The antibody covers a surface of a HicB family antitoxin, from a type II toxin-antitoxin system of an unclassified Nitrospira, where the N-terminal strands and their loops meet a helix. Strands and helix both contribute hydrophobic side chains, and the helix also carries several charges, most of them positive.

Target sequence: MNIMTLGNVQAQIVFDQDAELFRGEILGLTGSADCYGKTVDALKREFKKSLQIYLDECTRRAIAPYQ

Starting antibody Fv: VH: QVQLPESGPRLVKPSETLSLTCSVSGESISNEDYYWTWIRQHPGKGLEWIGNIDYEEFILYSPSLKTRLTISIDTSKNQFYLRLNSATAADTAVYYCARLEEEDEEDETRGFGTDVWGQGTTVTVSS VL: DIVMTQSPLSLPVTPGEPASISCRSSQSLLDSNGYNYLDWYLQKPGQSPQLLIYLATNRASGVPDRFSGSGSGTYFTLKISRVEAEDVGVYYCMQRRTFAYTFGQGTKVEIK

Modelled complex:
Amino acid sequence: MNIMTLGNVQAQIVFDQDAELFRGEILGLTGSADCYGKTVDALKREFKKSLQIYLDECTRRAIAPYQ
Amino acid sequence: QVQLPESGPRLVKPSETLSLTCSVSGESISNEDYYWTWIRQHPGKGLEWIGNIDYEEFILYSPSLKTRLTISIDTSKNQFYLRLNSATAADTAVYYCARLEEEDEEDETRGFGTDVWGQGTTVTVSS
Amino acid sequence: DIVMTQSPLSLPVTPGEPASISCRSSQSLLDSNGYNYLDWYLQKPGQSPQLLIYLATNRASGVPDRFSGSGSGTYFTLKISRVEAEDVGVYYCMQRRTFAYTFGQGTKVEIK
Repeated sequence: MNIMTLGNVQAQIVFDQDAELFRGEILGLTGSADCYGKTVDALKREFKKSLQIYLDECTRRAIAPYQ
Repeated sequence: QVQLPESGPRLVKPSETLSLTCSVSGESISNEDYYWTWIRQHPGKGLEWIGNIDYEEFILYSPSLKTRLTISIDTSKNQFYLRLNSATAADTAVYYCARLEEEDEEDETRGFGTDVWGQGTTVTVSS
Repeated sequence: DIVMTQSPLSLPVTPGEPASISCRSSQSLLDSNGYNYLDWYLQKPGQSPQLLIYLATNRASGVPDRFSGSGSGTYFTLKISRVEAEDVGVYYCMQRRTFAYTFGQGTKVEIK
């Protein structure tokens, strides 16, 4: 099982060879957030972006973001 | 010149933790272009990628080692680290740190691969 | 994991003659933009690996033009047009299309 992390936050990664696309499911969240990228570097950028969007939404709704 | 000397104990007892330091000199470890990488070479075998980390603590781990493996970075010391718990004889190897530049699809910037390697340090796991 | 298979594993060569090493991957390393995520390294005796070729065809800085890389998808070749004594060592291909990044077994090149 392929795992990437950003700081203390983990994501599970699957590579779809036919779509040439990494899919990351961010783990340990009270809700859900995903990220997609064609390369490892793109996946990193999308991970950061998706996590930030999720955290901003949690702040707006006064929801604890992590389990 | 960029250099990546590895340091740490050369002999580790079974079940103990293997710990290594890579000291980056000649450039800042906080460079967004690079991933700081650990690779090892077993006696009589080829090379095995262990994992990499960037300055923002984005980390990729080898799936085979992830349950025992911690990679970390200290940008204030310009260093990154490898910890491998519960060492066994199978972890005996030469350990290299290296600098990796990946392809960036957004910028169409070509990644140059692993262009700078440390000199390597031999770690033996033995009683 | 993508399995990288090199051939031959041992390559005795005569100085001045060409040499060729192949590398086969279990999955395609080619992306839709035409890049092949395949690098070549040389480890000379007693030294760390050094990058020779990145993205299948590009020579790294300082690498002599007698080294060339070719191939696409699942089959790649490193060629040395005229082998020199300093070219001895173990050659590795490596894929970085997806992680875990993986290396071939190595090809040992020796002067006979």

All structures and binding outcomes here are computed predictions, and none comes from an assay. Numbering runs sequentially along each chain. Antibody residues are marked heavy or light, and unmarked residues belong to the target.

At the outset, CDR-H2 pairs its backbone with the target's first strand at T5 and forms salt bridges to K44 and K48 on the helix. CDR-H1 and CDR-H3 also meet the helix, CDR-L3 lies against N2, I13, F15 and F22, and CDR-L1 reaches Q17 and E20. Each new design is made from, and compared with, the best so far, called the working design.

The first design carries light S32N, at a CDR-L1 serine that has a backbone hydrogen bond with E20. Predicted binding is essentially unchanged, and the serine stays. The asparagine gives up that bond and rests against K38, apparently an even trade.

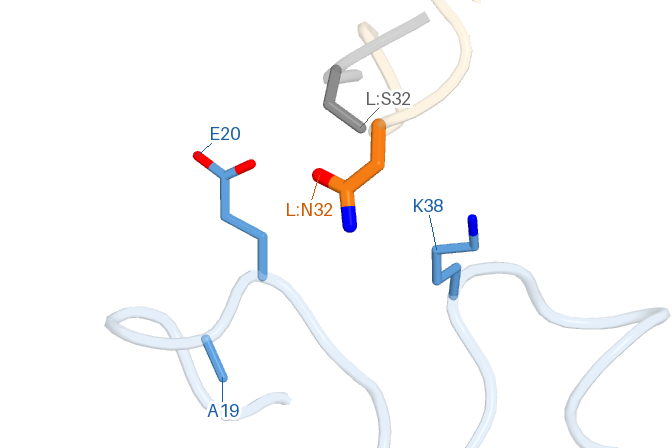
Light S32N is shown with A19, E20 and K38, the old side chain in gray, the new one in orange and target residues in blue. Here and below, any dashes link polar atoms that lie close in one sampled model; the text goes by what most predictions agree on, which may be fewer bonds.

Heavy D54E lengthens a CDR-H2 aspartate that forms a salt bridge with K44. The predicted effect is neutral, so the aspartate is retained. Glutamate preserves the bridge and also lies against the lysine, while a few contacts shift elsewhere. The charge pair seems to tolerate an extra methylene group.

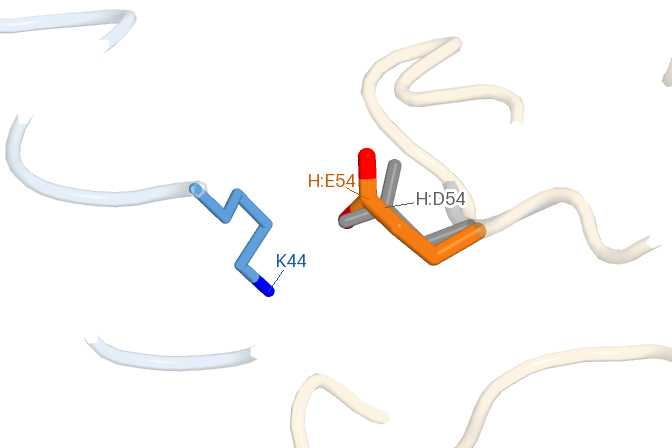
Heavy D54E is shown beside target K44.

Heavy F58W/E103T alters two loops at once. The CDR-H2 phenylalanine sits against M4, K44 and F47, whereas the CDR-H3 glutamate only grazes T39 and D41. The modelled interface improves, and this becomes the working design. Tryptophan keeps the phenylalanine's partners and adds L6 and V40, although heavy E57 loses its backbone bond to G7. Threonine remains as peripheral as the glutamate. The larger ring plausibly fills the space between strand and helix more completely, but removing an acid near D41 may also help, and the two effects cannot be separated.

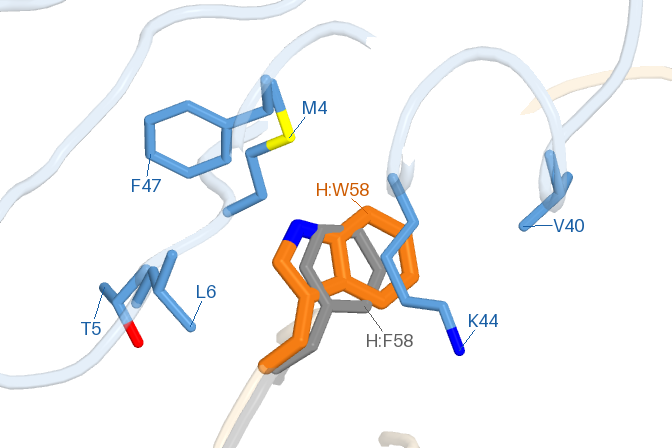
Heavy F58W is shown among target M4, T5, L6, V40, K44 and F47.

Heavy E56W puts a tryptophan in place of the CDR-H2 glutamate that pairs with K48. The result is expected to be a much weaker binder and is set aside. The complex cannot be modelled with confidence, so the cause is uncertain. Losing the salt bridge and having to accommodate a bulky ring could both contribute.

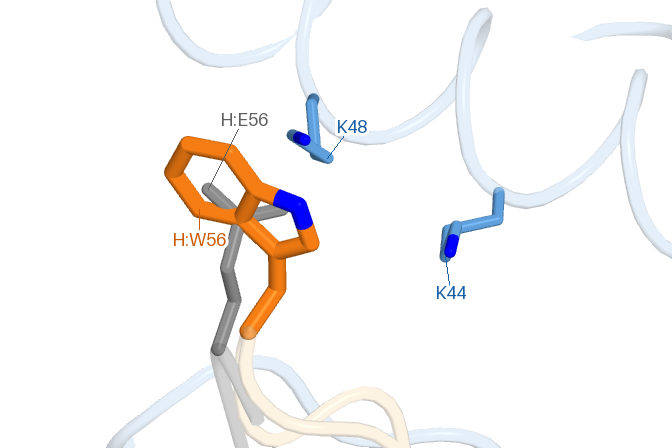
Heavy E56W is laid onto the earlier design's pose, beside target K44 and K48.

Heavy T103D places an acid where the threonine lightly brushes T39 and D41. The predicted effect is negative, and threonine is kept. The aspartate lies against D41 and gains a backbone hydrogen bond to it, but this brings two carboxylates together. Heavy E102 also comes near D41 and leaves V40, while heavy D104 moves away from D41. Repulsion probably outweighs the new bond.

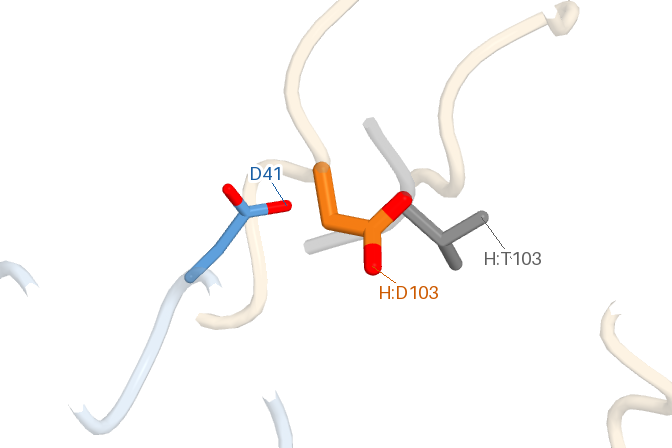
Heavy T103D is shown near target D41, with the old binder laid onto the new pose.

Light L30F enlarges a CDR-L1 leucine in marginal contact with E20. The modelled interface deteriorates, and the replacement is dropped. Phenylalanine is just as marginal, and light S32 even gains a hydrogen bond to E20, so the contacts do not explain the loss.

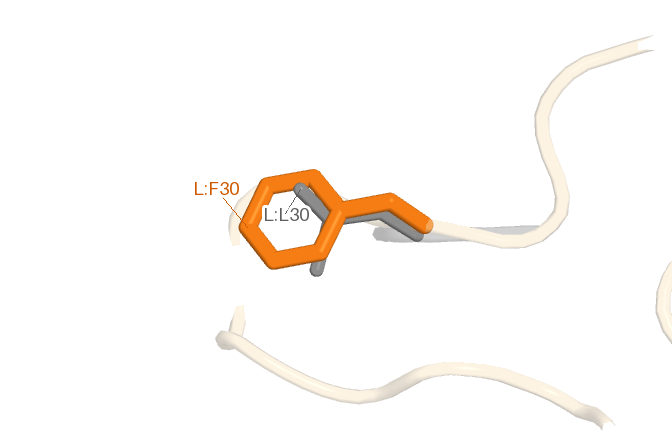
Light L30F is shown with no target residue close enough to be drawn.

Heavy Y35N shortens a CDR-H1 tyrosine that hydrogen bonds to D41 and K44 and lies against the lysine. The predicted effect is strongly negative, and the tyrosine stays. No reliable arrangement of the complex emerges. Asparagine can form hydrogen bonds too, but it presumably lacks the reach and the broad surface of the aromatic ring.

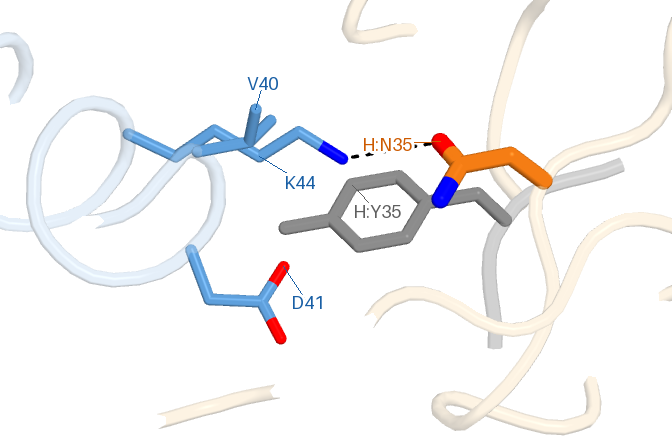
Heavy Y35N is shown with target V40, D41 and K44.

Heavy L60V trims a CDR-H2 leucine that rests on M4. This design is expected to be a much stronger binder and takes over as the working design. Valine meets I13 instead, and its neighbors engage the helix more fully: heavy W58 reaches L43, and heavy E56 adds a salt bridge to K44, though heavy Y35 no longer lies against that lysine. The shorter, branched side chain may let the loop settle more snugly, so that much of the benefit arises at other positions.

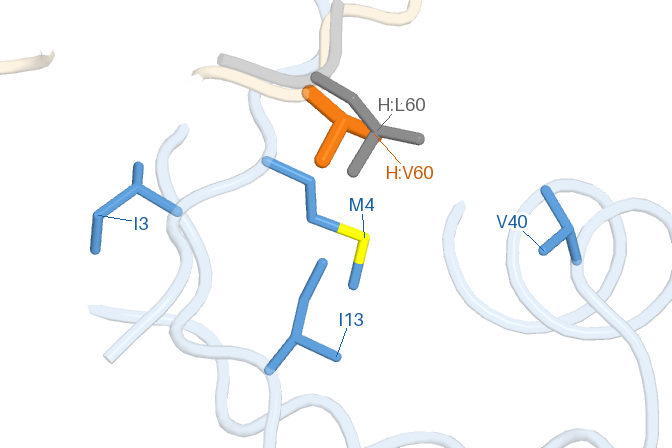
Heavy L60V is shown among target I3, M4, I13 and V40.

Heavy Y35I/light F99L exchanges two aromatic residues for aliphatic ones. The tyrosine hydrogen bonds to D41, while the CDR-L3 phenylalanine nestles among N2, I13, F22 and V40 and has a backbone bond with N2. The modelled interface deteriorates sharply, and neither replacement is kept. Isoleucine finds no stable partner. Leucine holds the backbone bond and V40 but loses I13 and F22, and heavy W58 withdraws from L6 and L43. Either replacement, or both, could be responsible.

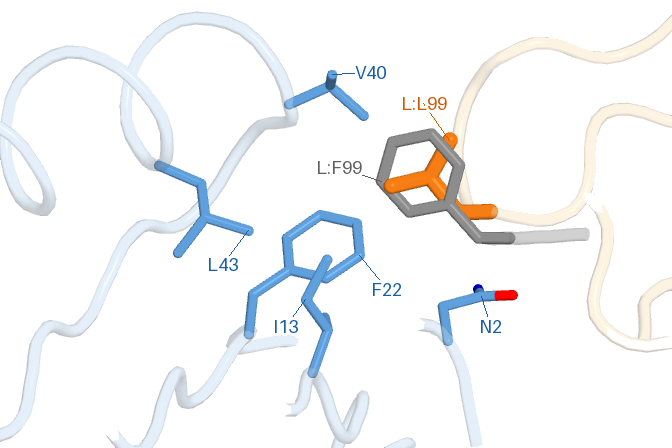
Light F99L is shown with target N2, I13, F22, V40 and L43.

Light Y101S removes the ring of a CDR-L3 tyrosine that only skims V40. A far weaker binder is expected, so the working design stands. The variant has no dependable pose, and so slight a contact hardly accounts for the loss. The tyrosine may instead support the neighboring loops from within the antibody.

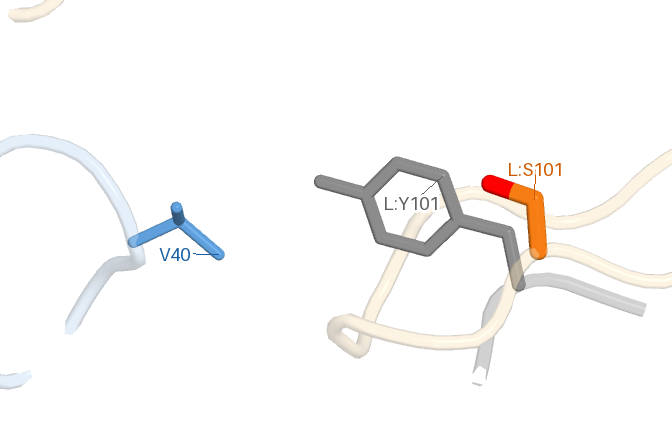
Light Y101S is shown beside target V40.

Light A100P changes the adjacent alanine, which makes glancing contact with N2. The predicted effect is positive, and proline joins the working design. Its contact with N2 is equally slight, while heavy E105 exchanges a salt bridge to R45 for contact with T39. These shifts offer no clear explanation. Because proline restricts the backbone, it may steady CDR-L3 in a shape that presents light F99 to the target.

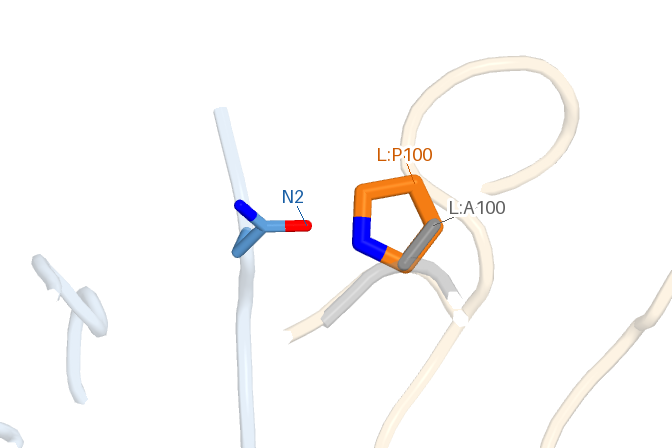
Light A100P is shown beside target N2.

Heavy V60L restores the original leucine where valine now sits at the fringe of I3, M4 and I13. The modelled interface deteriorates greatly, and valine is retained. Leucine again rests on M4, so it makes more direct contact and yet fares worse. This agrees with the earlier exchange in the opposite direction and suggests that its bulk hinders the fit of the surrounding loop.

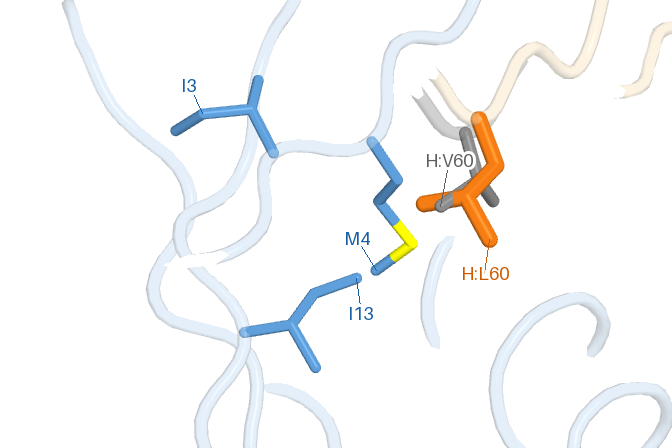
Heavy V60L is shown with target I3, M4 and I13.

Light S32G removes the side chain of a serine that now bonds to E20 through both backbone and hydroxyl. Predicted binding holds about level, and serine stays. Glycine preserves the backbone bond. Since asparagine is also neutral here, the hydroxyl appears to contribute little.

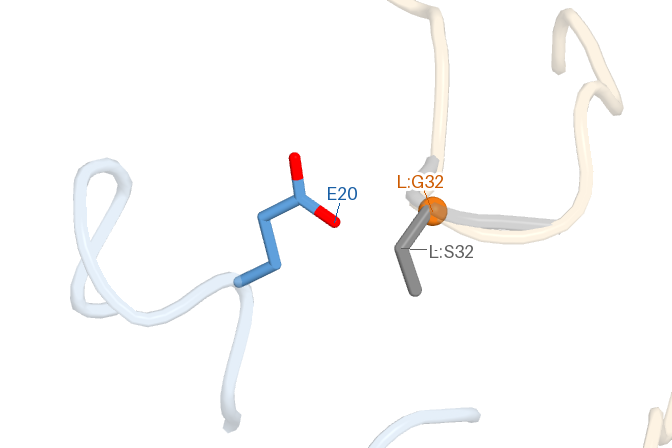
Light S32G is shown beside target E20.

Heavy D54G takes away the carboxylate paired with K44. The design is expected to be a much weaker binder and is discarded. Its placement on the target is uncertain. Given that glutamate is tolerated here, the lost charge is the likeliest cause, although glycine may also loosen the loop.

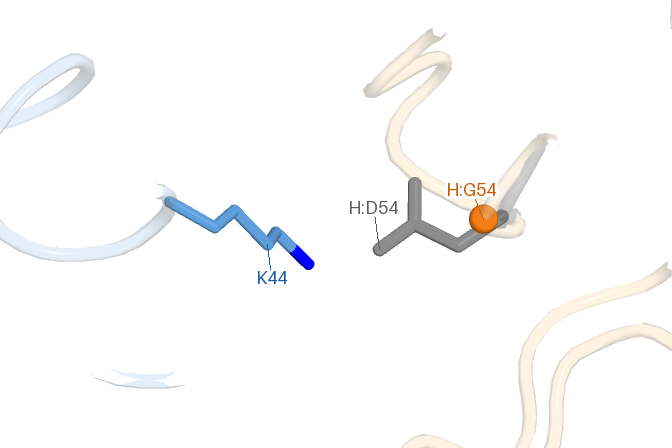
Heavy D54G is laid onto the earlier design's pose, beside target K44.

Heavy E102R/light F99L reverses the charge of a CDR-H3 glutamate lying on V40 and replaces the phenylalanine that contacts N2, I13, F22 and V40. The predicted effect is large and negative, and both replacements are dropped. Arginine scarcely reaches D41, although heavy T103 gains hydrogen bonds to it. Leucine again loses I13 and F22, and heavy W58 again loses L43. The recurring pattern casts suspicion on the leucine, but it is never tested alone.

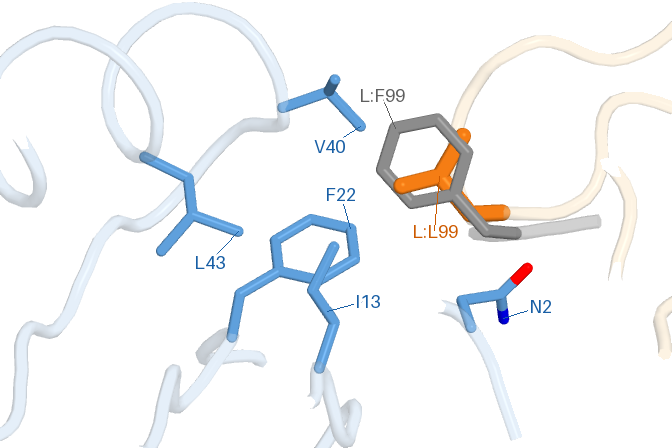
Light F99L is shown among target N2, I13, F22, V40 and L43.

Light F99R, as a single replacement, puts arginine in place of that same ring among N2, I13, F22 and V40. The modelled interface deteriorates severely, and phenylalanine stays. No trustworthy pose is obtained, but a flexible, charged side chain is probably ill suited to this largely hydrophobic patch.

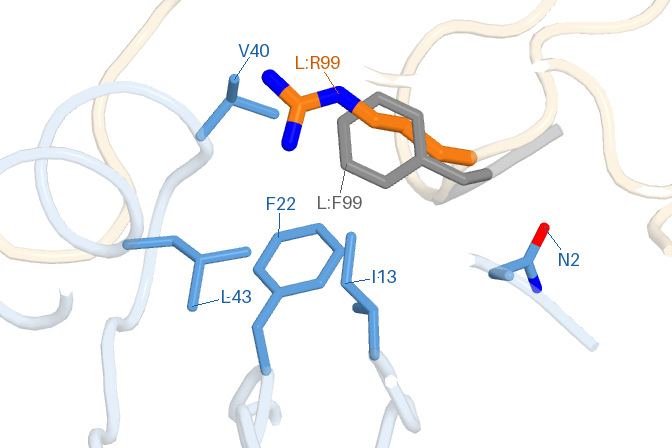
Light F99R is laid onto the earlier design's pose, with target N2, I13, F22, V40 and L43.

The best design overall carries heavy F58W/L60V/E103T and light A100P. It is expected to be a much stronger binder than the starting antibody, and its interface is modelled with confidence.

Final sequence: VH: QVQLPESGPRLVKPSETLSLTCSVSGESISNEDYYWTWIRQHPGKGLEWIGNIDYEEWIVYSPSLKTRLTISIDTSKNQFYLRLNSATAADTAVYYCARLEETDEEDETRGFGTDVWGQGTTVTVSS VL: DIVMTQSPLSLPVTPGEPASISCRSSQSLLDSNGYNYLDWYLQKPGQSPQLLIYLATNRASGVPDRFSGSGSGTYFTLKISRVEAEDVGVYYCMQRRTFPYTFGQGTKVEIK

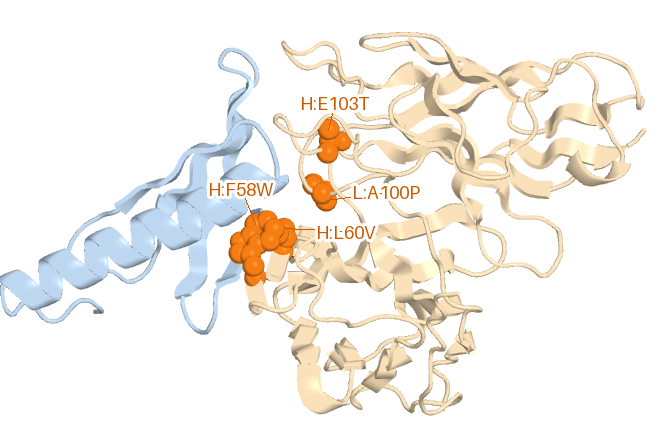
The whole final complex is shown with the target in pale blue, the binder in pale orange and the side chains that differ from the start as orange spheres.

The predictions favor a binder that sets two aromatic rings on the target's hydrophobic surface. Tryptophan at heavy 58, introduced together with threonine at heavy 103, spans M4 and L6 on the strand and V40, L43, K44 and F47 on the helix. Phenylalanine at light 99 covers N2, I13, F22 and V40. Around these rings, the preferred residues are valine at heavy 60, proline at light 100 and tyrosine at light 101, which touch the target little and probably help shape the loops. Backbone bonds from heavy I59 and heavy Y61 to T5 and I3 align CDR-H2 with the strand.

Along the helix, the predictions favor acids at heavy 54 and 56 facing K44 and K48, tyrosine at heavy 35 bonding to D41, and neutral threonine over aspartate at heavy 103, beside that same target acid. Light 32 tolerates asparagine or glycine. The models argue against removing the acids that meet the lysines, giving up the rings at heavy 35, light 99 or light 101, and using the bulkier leucine at heavy 60 or phenylalanine at light 30.